The target, a PCNA-interacting partner from Annelida (possibly a single domain of the protein), poses a problem of mixed chemistry. Its largely helical site sets leucines and isoleucines among acidic and basic side chains, so a binder has to cover nonpolar surface without stranding the charges beside it. Because all the structures here are computed rather than measured, every effect on binding should be read as a prediction.

Target sequence: LKLYAEQLILSYLELLVNSRNELSLATVINVPDRDIDHQSFTHIKHEAAKRNLSIYQTILSFITRIRLGGKSYAPPSDNPLTNHIKGLSEFVDVLNKLHSILEE

The starting design, a 91-residue minibinder: MEISEETLDRELFYLFVAAFLEVVEEAGRRRGDPEIQEHVRVFRALVYRILRRIGESNPRLRRAFEALKRFIEAPSEGNERRFRRAEAALV

In silico complex, binder last:
Amino acid sequence: LKLYAEQLILSYLELLVNSRNELSLATVINVPDRDIDHQSFTHIKHEAAKRNLSIYQTILSFITRIRLGGKSYAPPSDNPLTNHIKGLSEFVDVLNKLHSILEE
Amino acid sequence: MEISEETLDRELFYLFVAAFLEVVEEAGRRRGDPEIQEHVRVFRALVYRILRRIGESNPRLRRAFEALKRFIEAPSEGNERRFRRAEAALV
Repeated sequence: LKLYAEQLILSYLELLVNSRNELSLATVINVPDRDIDHQSFTHIKHEAAKRNLSIYQTILSFITRIRLGGKSYAPPSDNPLTNHIKGLSEFVDVLNKLHSILEE
Repeated sequence: MEISEETLDRELFYLFVAAFLEVVEEAGRRRGDPEIQEHVRVFRALVYRILRRIGESNPRLRRAFEALKRFIEAPSEGNERRFRRAEAALV
């Protein structure tokens, strides 16, 4: 089927199989809306390219550093991910939950 | 920032229910196509696996999932209304 909501679910599932699938990641990163518009996503892609990492690994590394850094950690103001900490954290949490459910 | 487990489970519920209802509605329009009906059957199993799992730790989600199943298995205005009320209670 070519149904929009079905394709979203299949894209989420593809990311669980291959987190380097950047088309799937682009499809679902702002669904539900996480305040990550097209321009912001483009900046995040550029940041991943600078680091020579997949988009997902760049996001995961960023969110992990923030969570381990505690209250005293101030994320870099020049990192395009800094304006999207809440949305990116939610995205990571959704994927982790799906991993947990489906690996049982 | 961390999302509560309940909020995360509720977001997953909404996501998978929306996709499932869209698929079921389209399959109803193609009732005579066995390939479409098999696709729906496989997709339902996936959706039910997810919804059952998140319902194990949240009674409101469990009730909403059970109401969804009744609505899907025996479509009626009454069962749809009961599902929508259970879904609204998740807020």

The binder meets the site mainly through its first two helices. Each step changes the baseline, meaning the best design so far, and is judged against it.

Adding E5W+D9Y to the binder is predicted to make binding far weaker. In the baseline, both acidic residues of the first helix form salt bridges with the target's K97. Aromatic rings cannot supply that negative charge, and the variant has no reliable modelled placement. The lost pairing is a plausible cause, though added bulk may also matter.

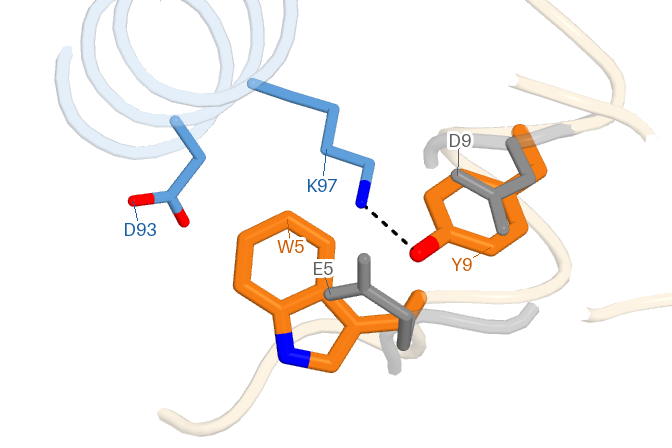
E5W+D9Y beside target D93 and K97, with old side chains in gray, new ones in orange and target residues in blue. Only one of the repeated predictions is pictured each time, with dashes for its possible hydrogen bonds; some don't hold up in repeat predictions, and the text doesn't count them.

When L15F+A18T+R49L is applied, contact with the target is expected to weaken. On the first helix, F15 keeps the leucine's contacts with target I9 and Y12 and also reaches target L8 and P32, while T18 loses the alanine's faint touch on target A5. On the second helix, L49 cannot make the arginine's hydrogen bond to the backbone of target L102 and only grazes that residue. The wider reach of F15 apparently does not offset the losses.

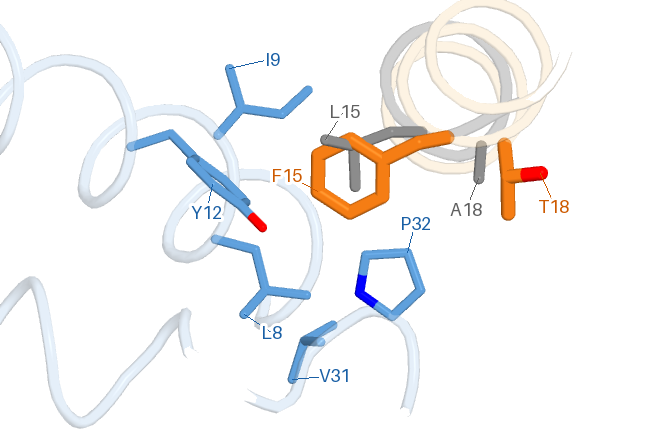
L15F and A18T, shown with target L8, I9, Y12, V31 and P32.

If we introduce E26N+R30K+R53I, the predicted result is looser binding. N26 still rests on target L3, but K30, in a loop, gives up a marginal contact with target L1. I53 stays against target I101 while forfeiting the arginine's salt bridge to target E104. Several other binder residues also slip off target L1, so the cost may come from either end of the site.

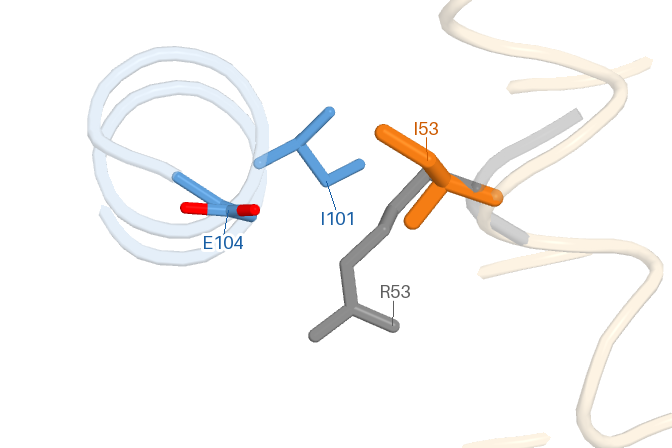
R53I near target I101 and E104.

Adding D9Q+E22Y should, by prediction, weaken binding greatly. Q9 removes one of the charges facing target K97. Y22 replaces a first-helix glutamate that lies against target L3 and A5 and hydrogen-bonds to the backbone of target Y4 and A5. The variant finds no dependable position, so the two effects cannot be separated.

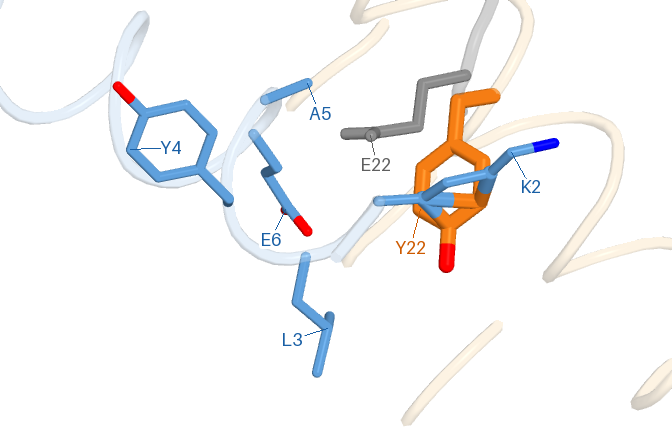
E22Y alongside target residues K2 through E6.

When L15W+R49E is applied, the modelled interaction weakens sharply. Tryptophan is much larger than the leucine that sits against target I9 and Y12, and glutamate cannot donate the arginine's hydrogen bond to the backbone of target L102. Either could explain why no convincing complex emerges.

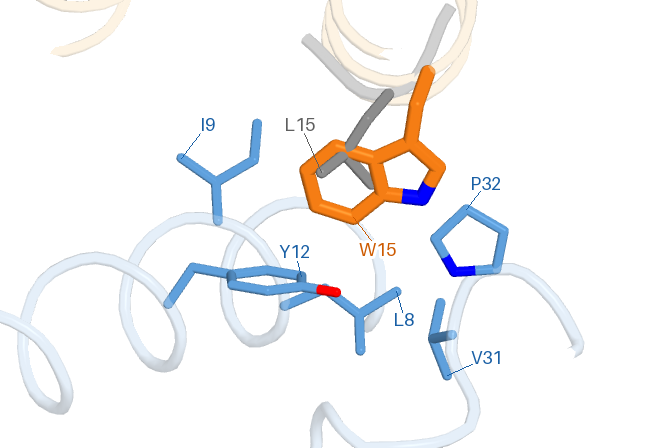
L15W among target L8, I9, Y12, V31 and P32.

If we introduce E22L+R30Y, we can expect looser binding. Leucine has no polar group to offer the target backbone at Y4 and A5, and tyrosine replaces an arginine that only brushes target L1. The new contacts are too uncertain to interpret.

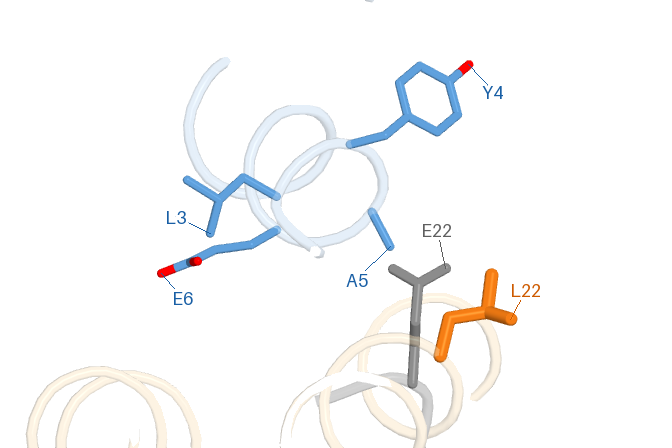
E22L facing target L3, Y4, A5 and E6.

Adding E22K+I36Y is predicted to leave binding about the same. K22 retains contact with target A5 but loses the backbone hydrogen bonds, and Y36, on the second helix, only skims target L1, L3 and E6, where isoleucine lay against L1. Those hydrogen bonds therefore seem dispensable here. Position 22 may simply suit a flexible, charged side chain better than leucine or tyrosine.

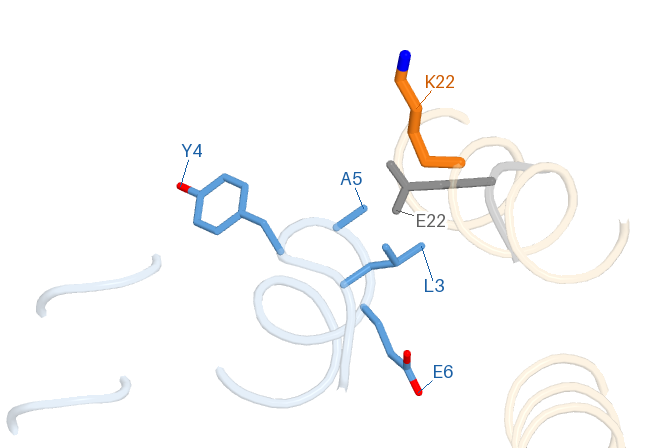
E22K with target L3, Y4, A5 and E6.

When L8M+E22L is applied, the computed interaction weakens. The binder's L8, on the first helix, lies across target D93, V94 and K97, and methionine trades its branched shape for a more flexible chain. The placement is again unreliable. Recurrence casts suspicion on E22L, although it is never tested alone.

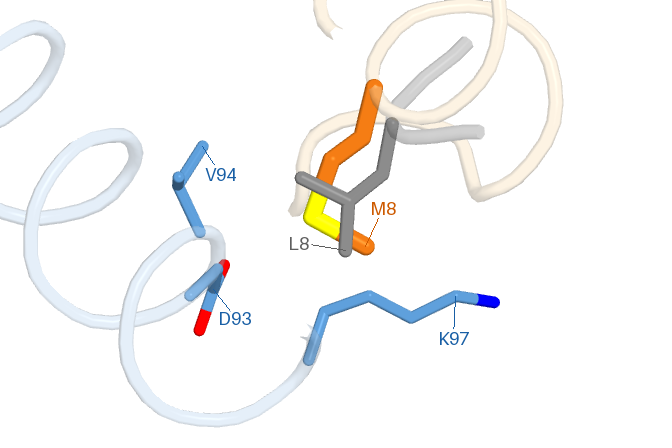
L8M next to target D93, V94 and K97.

If we introduce I50L+R53W+I54Y, the prediction is much looser binding. All three sit on the second helix, where I50 covers target I101 and L102, R53 pairs with target E104, and I54 lightly meets target K97 and I101. Two large rings may crowd this patch while removing a charge pair, but there is no trustworthy arrangement in which to check.

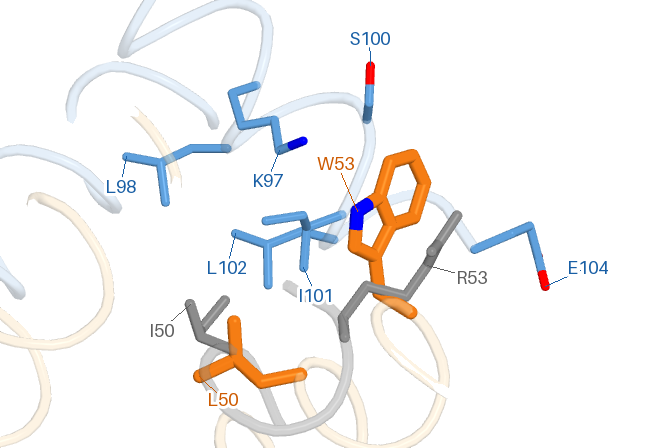
R53W and I50L against target K97, L98, S100, I101, L102 and E104.

Adding A18V+I36Y+R53W is expected to make binding far weaker, and the binder again has no well-defined position. V18 adds bulk near target A5, Y36 replaces the isoleucine at target L1, and W53 removes the charge opposite target E104. Since I36Y appeared in a tolerated pair, the other changes are likelier causes, particularly the recurring R53W.

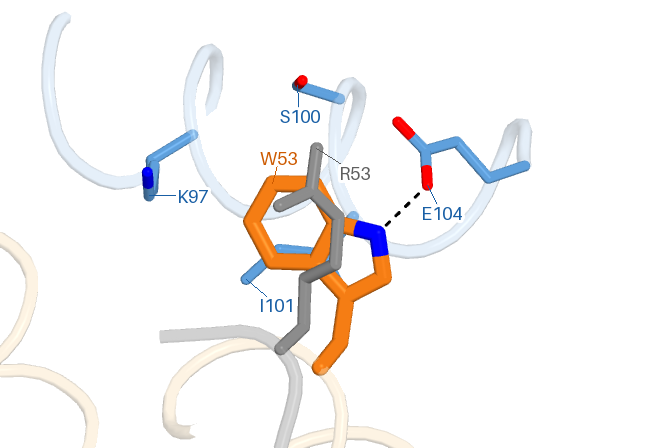
R53W near target K97, S100, I101 and E104.

When M1Q+R30K+F43Q is applied, the predicted hold on the target weakens. The N-terminal methionine touches target K86, whereas neither Q1 nor K30 finds a lasting partner. On the second helix, F43 spans target E6 and I9, but Q43 keeps only I9. A polar amide is probably a poor substitute for a broad ring over this partly nonpolar surface.

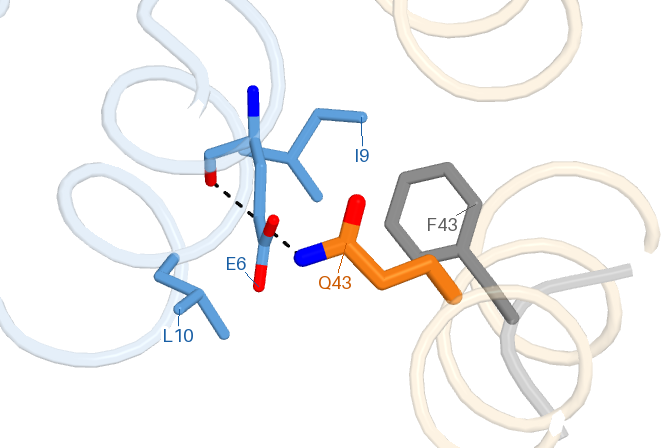
F43Q beside target E6, I9 and L10.

If we introduce H39K+F43M+I50L, modelled binding becomes looser. On the second helix, K39 turns the histidine's hydrogen bond with target E6 into a salt bridge, though it leaves target L1. M43 loses target I9 and scarcely reaches E6, and L50 keeps target I101 but loses L102. The thinner nonpolar contact seems to outweigh any benefit from the charge pair.

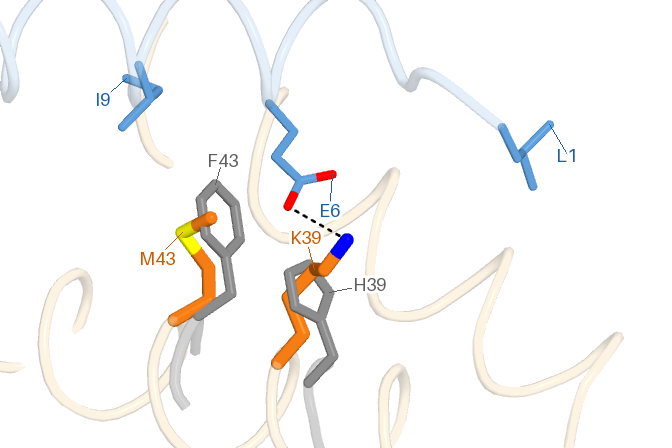
H39K and F43M with target L1, E6 and I9.

Adding I3M+A19P is predicted to make binding tighter, and this variant becomes the baseline. M3, in the N-terminal loop, lies on target E90 as isoleucine did, and P19 keeps the alanine's contacts with target A5 and I9. The differences arise elsewhere: binder E2 gains a salt bridge to target R67, binder V23 reaches target A5, and binder E11 is no longer close to the like-charged target E90. Proline usually strains a helix and might shift this one usefully, but neither change can be credited alone.

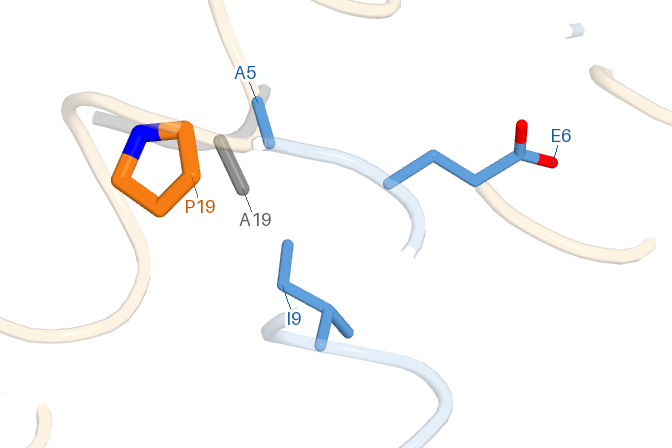
A19P opposite target A5, E6 and I9.

When L12M+E26L is applied, the interaction is expected to persist essentially unchanged, so the baseline stands. On the first helix, M12 keeps the leucine's contacts with target K97 and L98 and adds V94, while L26 rests on target L3 as glutamate did. Small losses elsewhere may balance the gain, and both positions appear to allow some latitude.

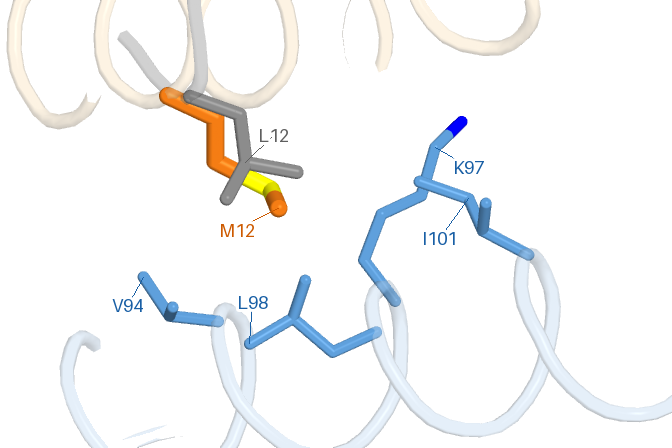
L12M among target V94, K97, L98 and I101.

If we introduce E2V+L8V+I50M, we should see far looser predicted binding. V2 still touches target R67 but cannot form the salt bridge, and the shorter V8 no longer reaches target V94. M50 keeps only target I101, where isoleucine in this baseline also meets L98 and L102. Binder R49 loses its hold on target L102 as well, so the damage appears widely spread.

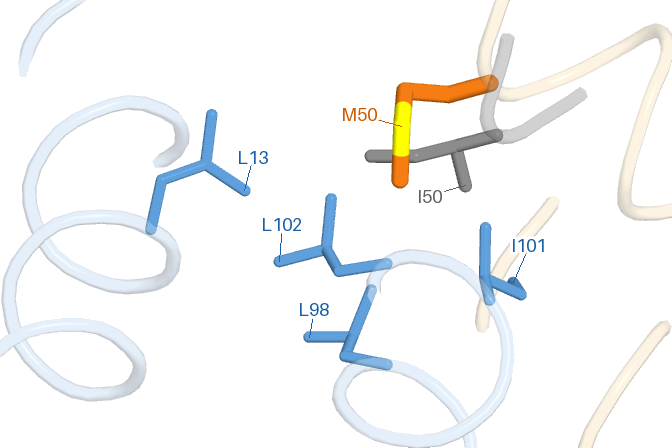
I50M with target L13, L98, I101 and L102.

Adding M1Q+P19V+V23F is computed to make binding far weaker. Q1 remains at the fringe, near target R67 and S89. V19 keeps target A5 and I9 and adds target L8, while F23 exchanges target E6 for L3 and retains A5. Binder E22 comes off target A5 and binder F43 off target L10. Extra bulk on the first helix may disturb the fit, although the contacts do not explain so large a drop.

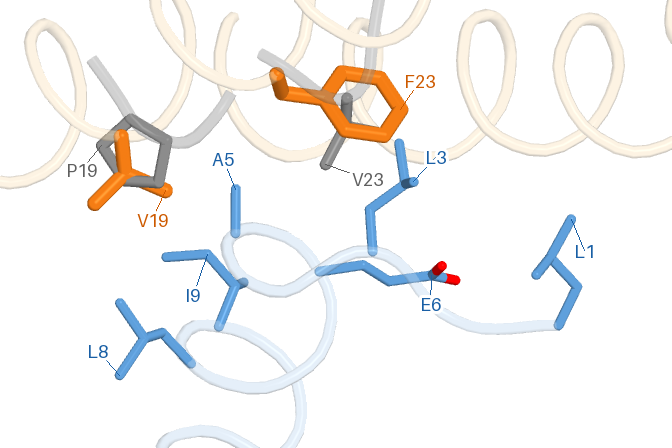
V23F and P19V near target L1, L3, A5, E6, L8 and I9.

When M1Q+V23I+H39R is applied, the predicted interaction strengthens greatly, and the variant becomes the baseline. Q1 makes a backbone hydrogen bond with target S89, I23 keeps the valine's contacts with target A5 and E6, and R39 replaces the histidine's hydrogen bond to target E6 with a salt bridge. Binder L46 also settles against target L13 and L102, although contacts with target L1 are lost and binder E11 is again near target E90. Charge pairing at E6 with F43 and I50 intact is a reasonable explanation, but no variant isolates it, and M1Q also appears in two weaker designs.

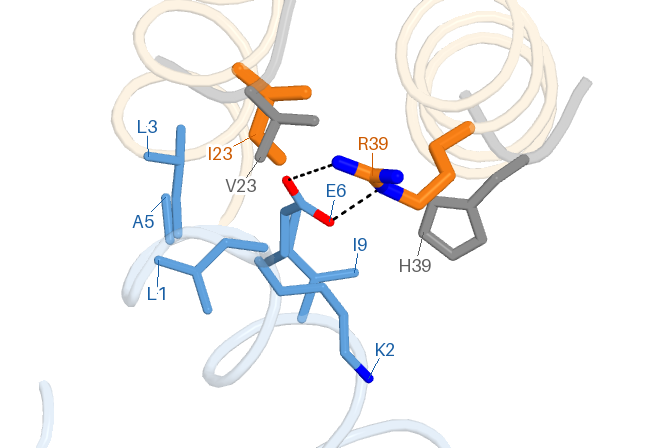
V23I and H39R with target L1, K2, L3, A5, E6 and I9.

This design is the best overall. It carries M1Q+I3M+A19P+V23I+H39R, has a confidently modelled interface, and is predicted to bind far better than the start.

Final sequence: QEMSEETLDRELFYLFVAPFLEIVEEAGRRRGDPEIQERVRVFRALVYRILRRIGESNPRLRRAFEALKRFIEAPSEGNERRFRRAEAALV

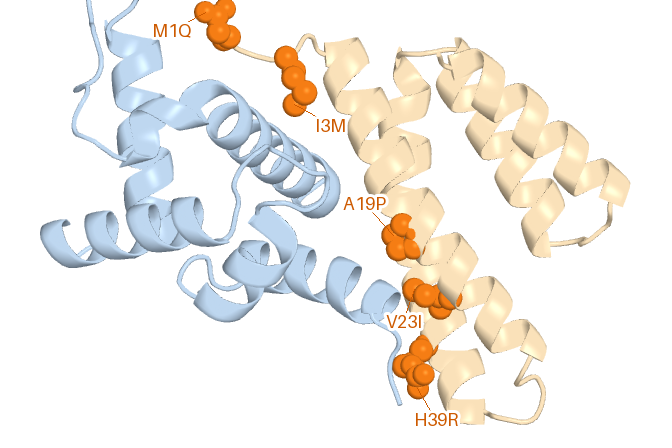
The whole final complex, with the target in pale blue, the binder in pale orange and side chains that differ from the start as orange spheres.

For this target, the predictions favor a nonpolar center bordered by complementary charges. The center draws on binder L8 against target V94, leucine or methionine at 12 against target L98, L15 against target Y12, and F16 and F43 around target I9. Binder L46 covers target L13 and L102, and I50 covers target L98 and I101. Facing target A5, compact side chains are favored, with proline at 19 and isoleucine at 23. At the border, the preferred binder has acids at 5 and 9 for target K97, glutamate at 2 for target R67, arginine at 39 for target E6, and arginines at 49 and 53 beside target L102 and I101.

Because the changes always come in groups, the cautions are inferences. The predictions discourage removing those charges, placing large aromatic rings at 15, 23 or 53, putting leucine or tyrosine at 22, and replacing L8, F43 or I50 even with residues of similar character.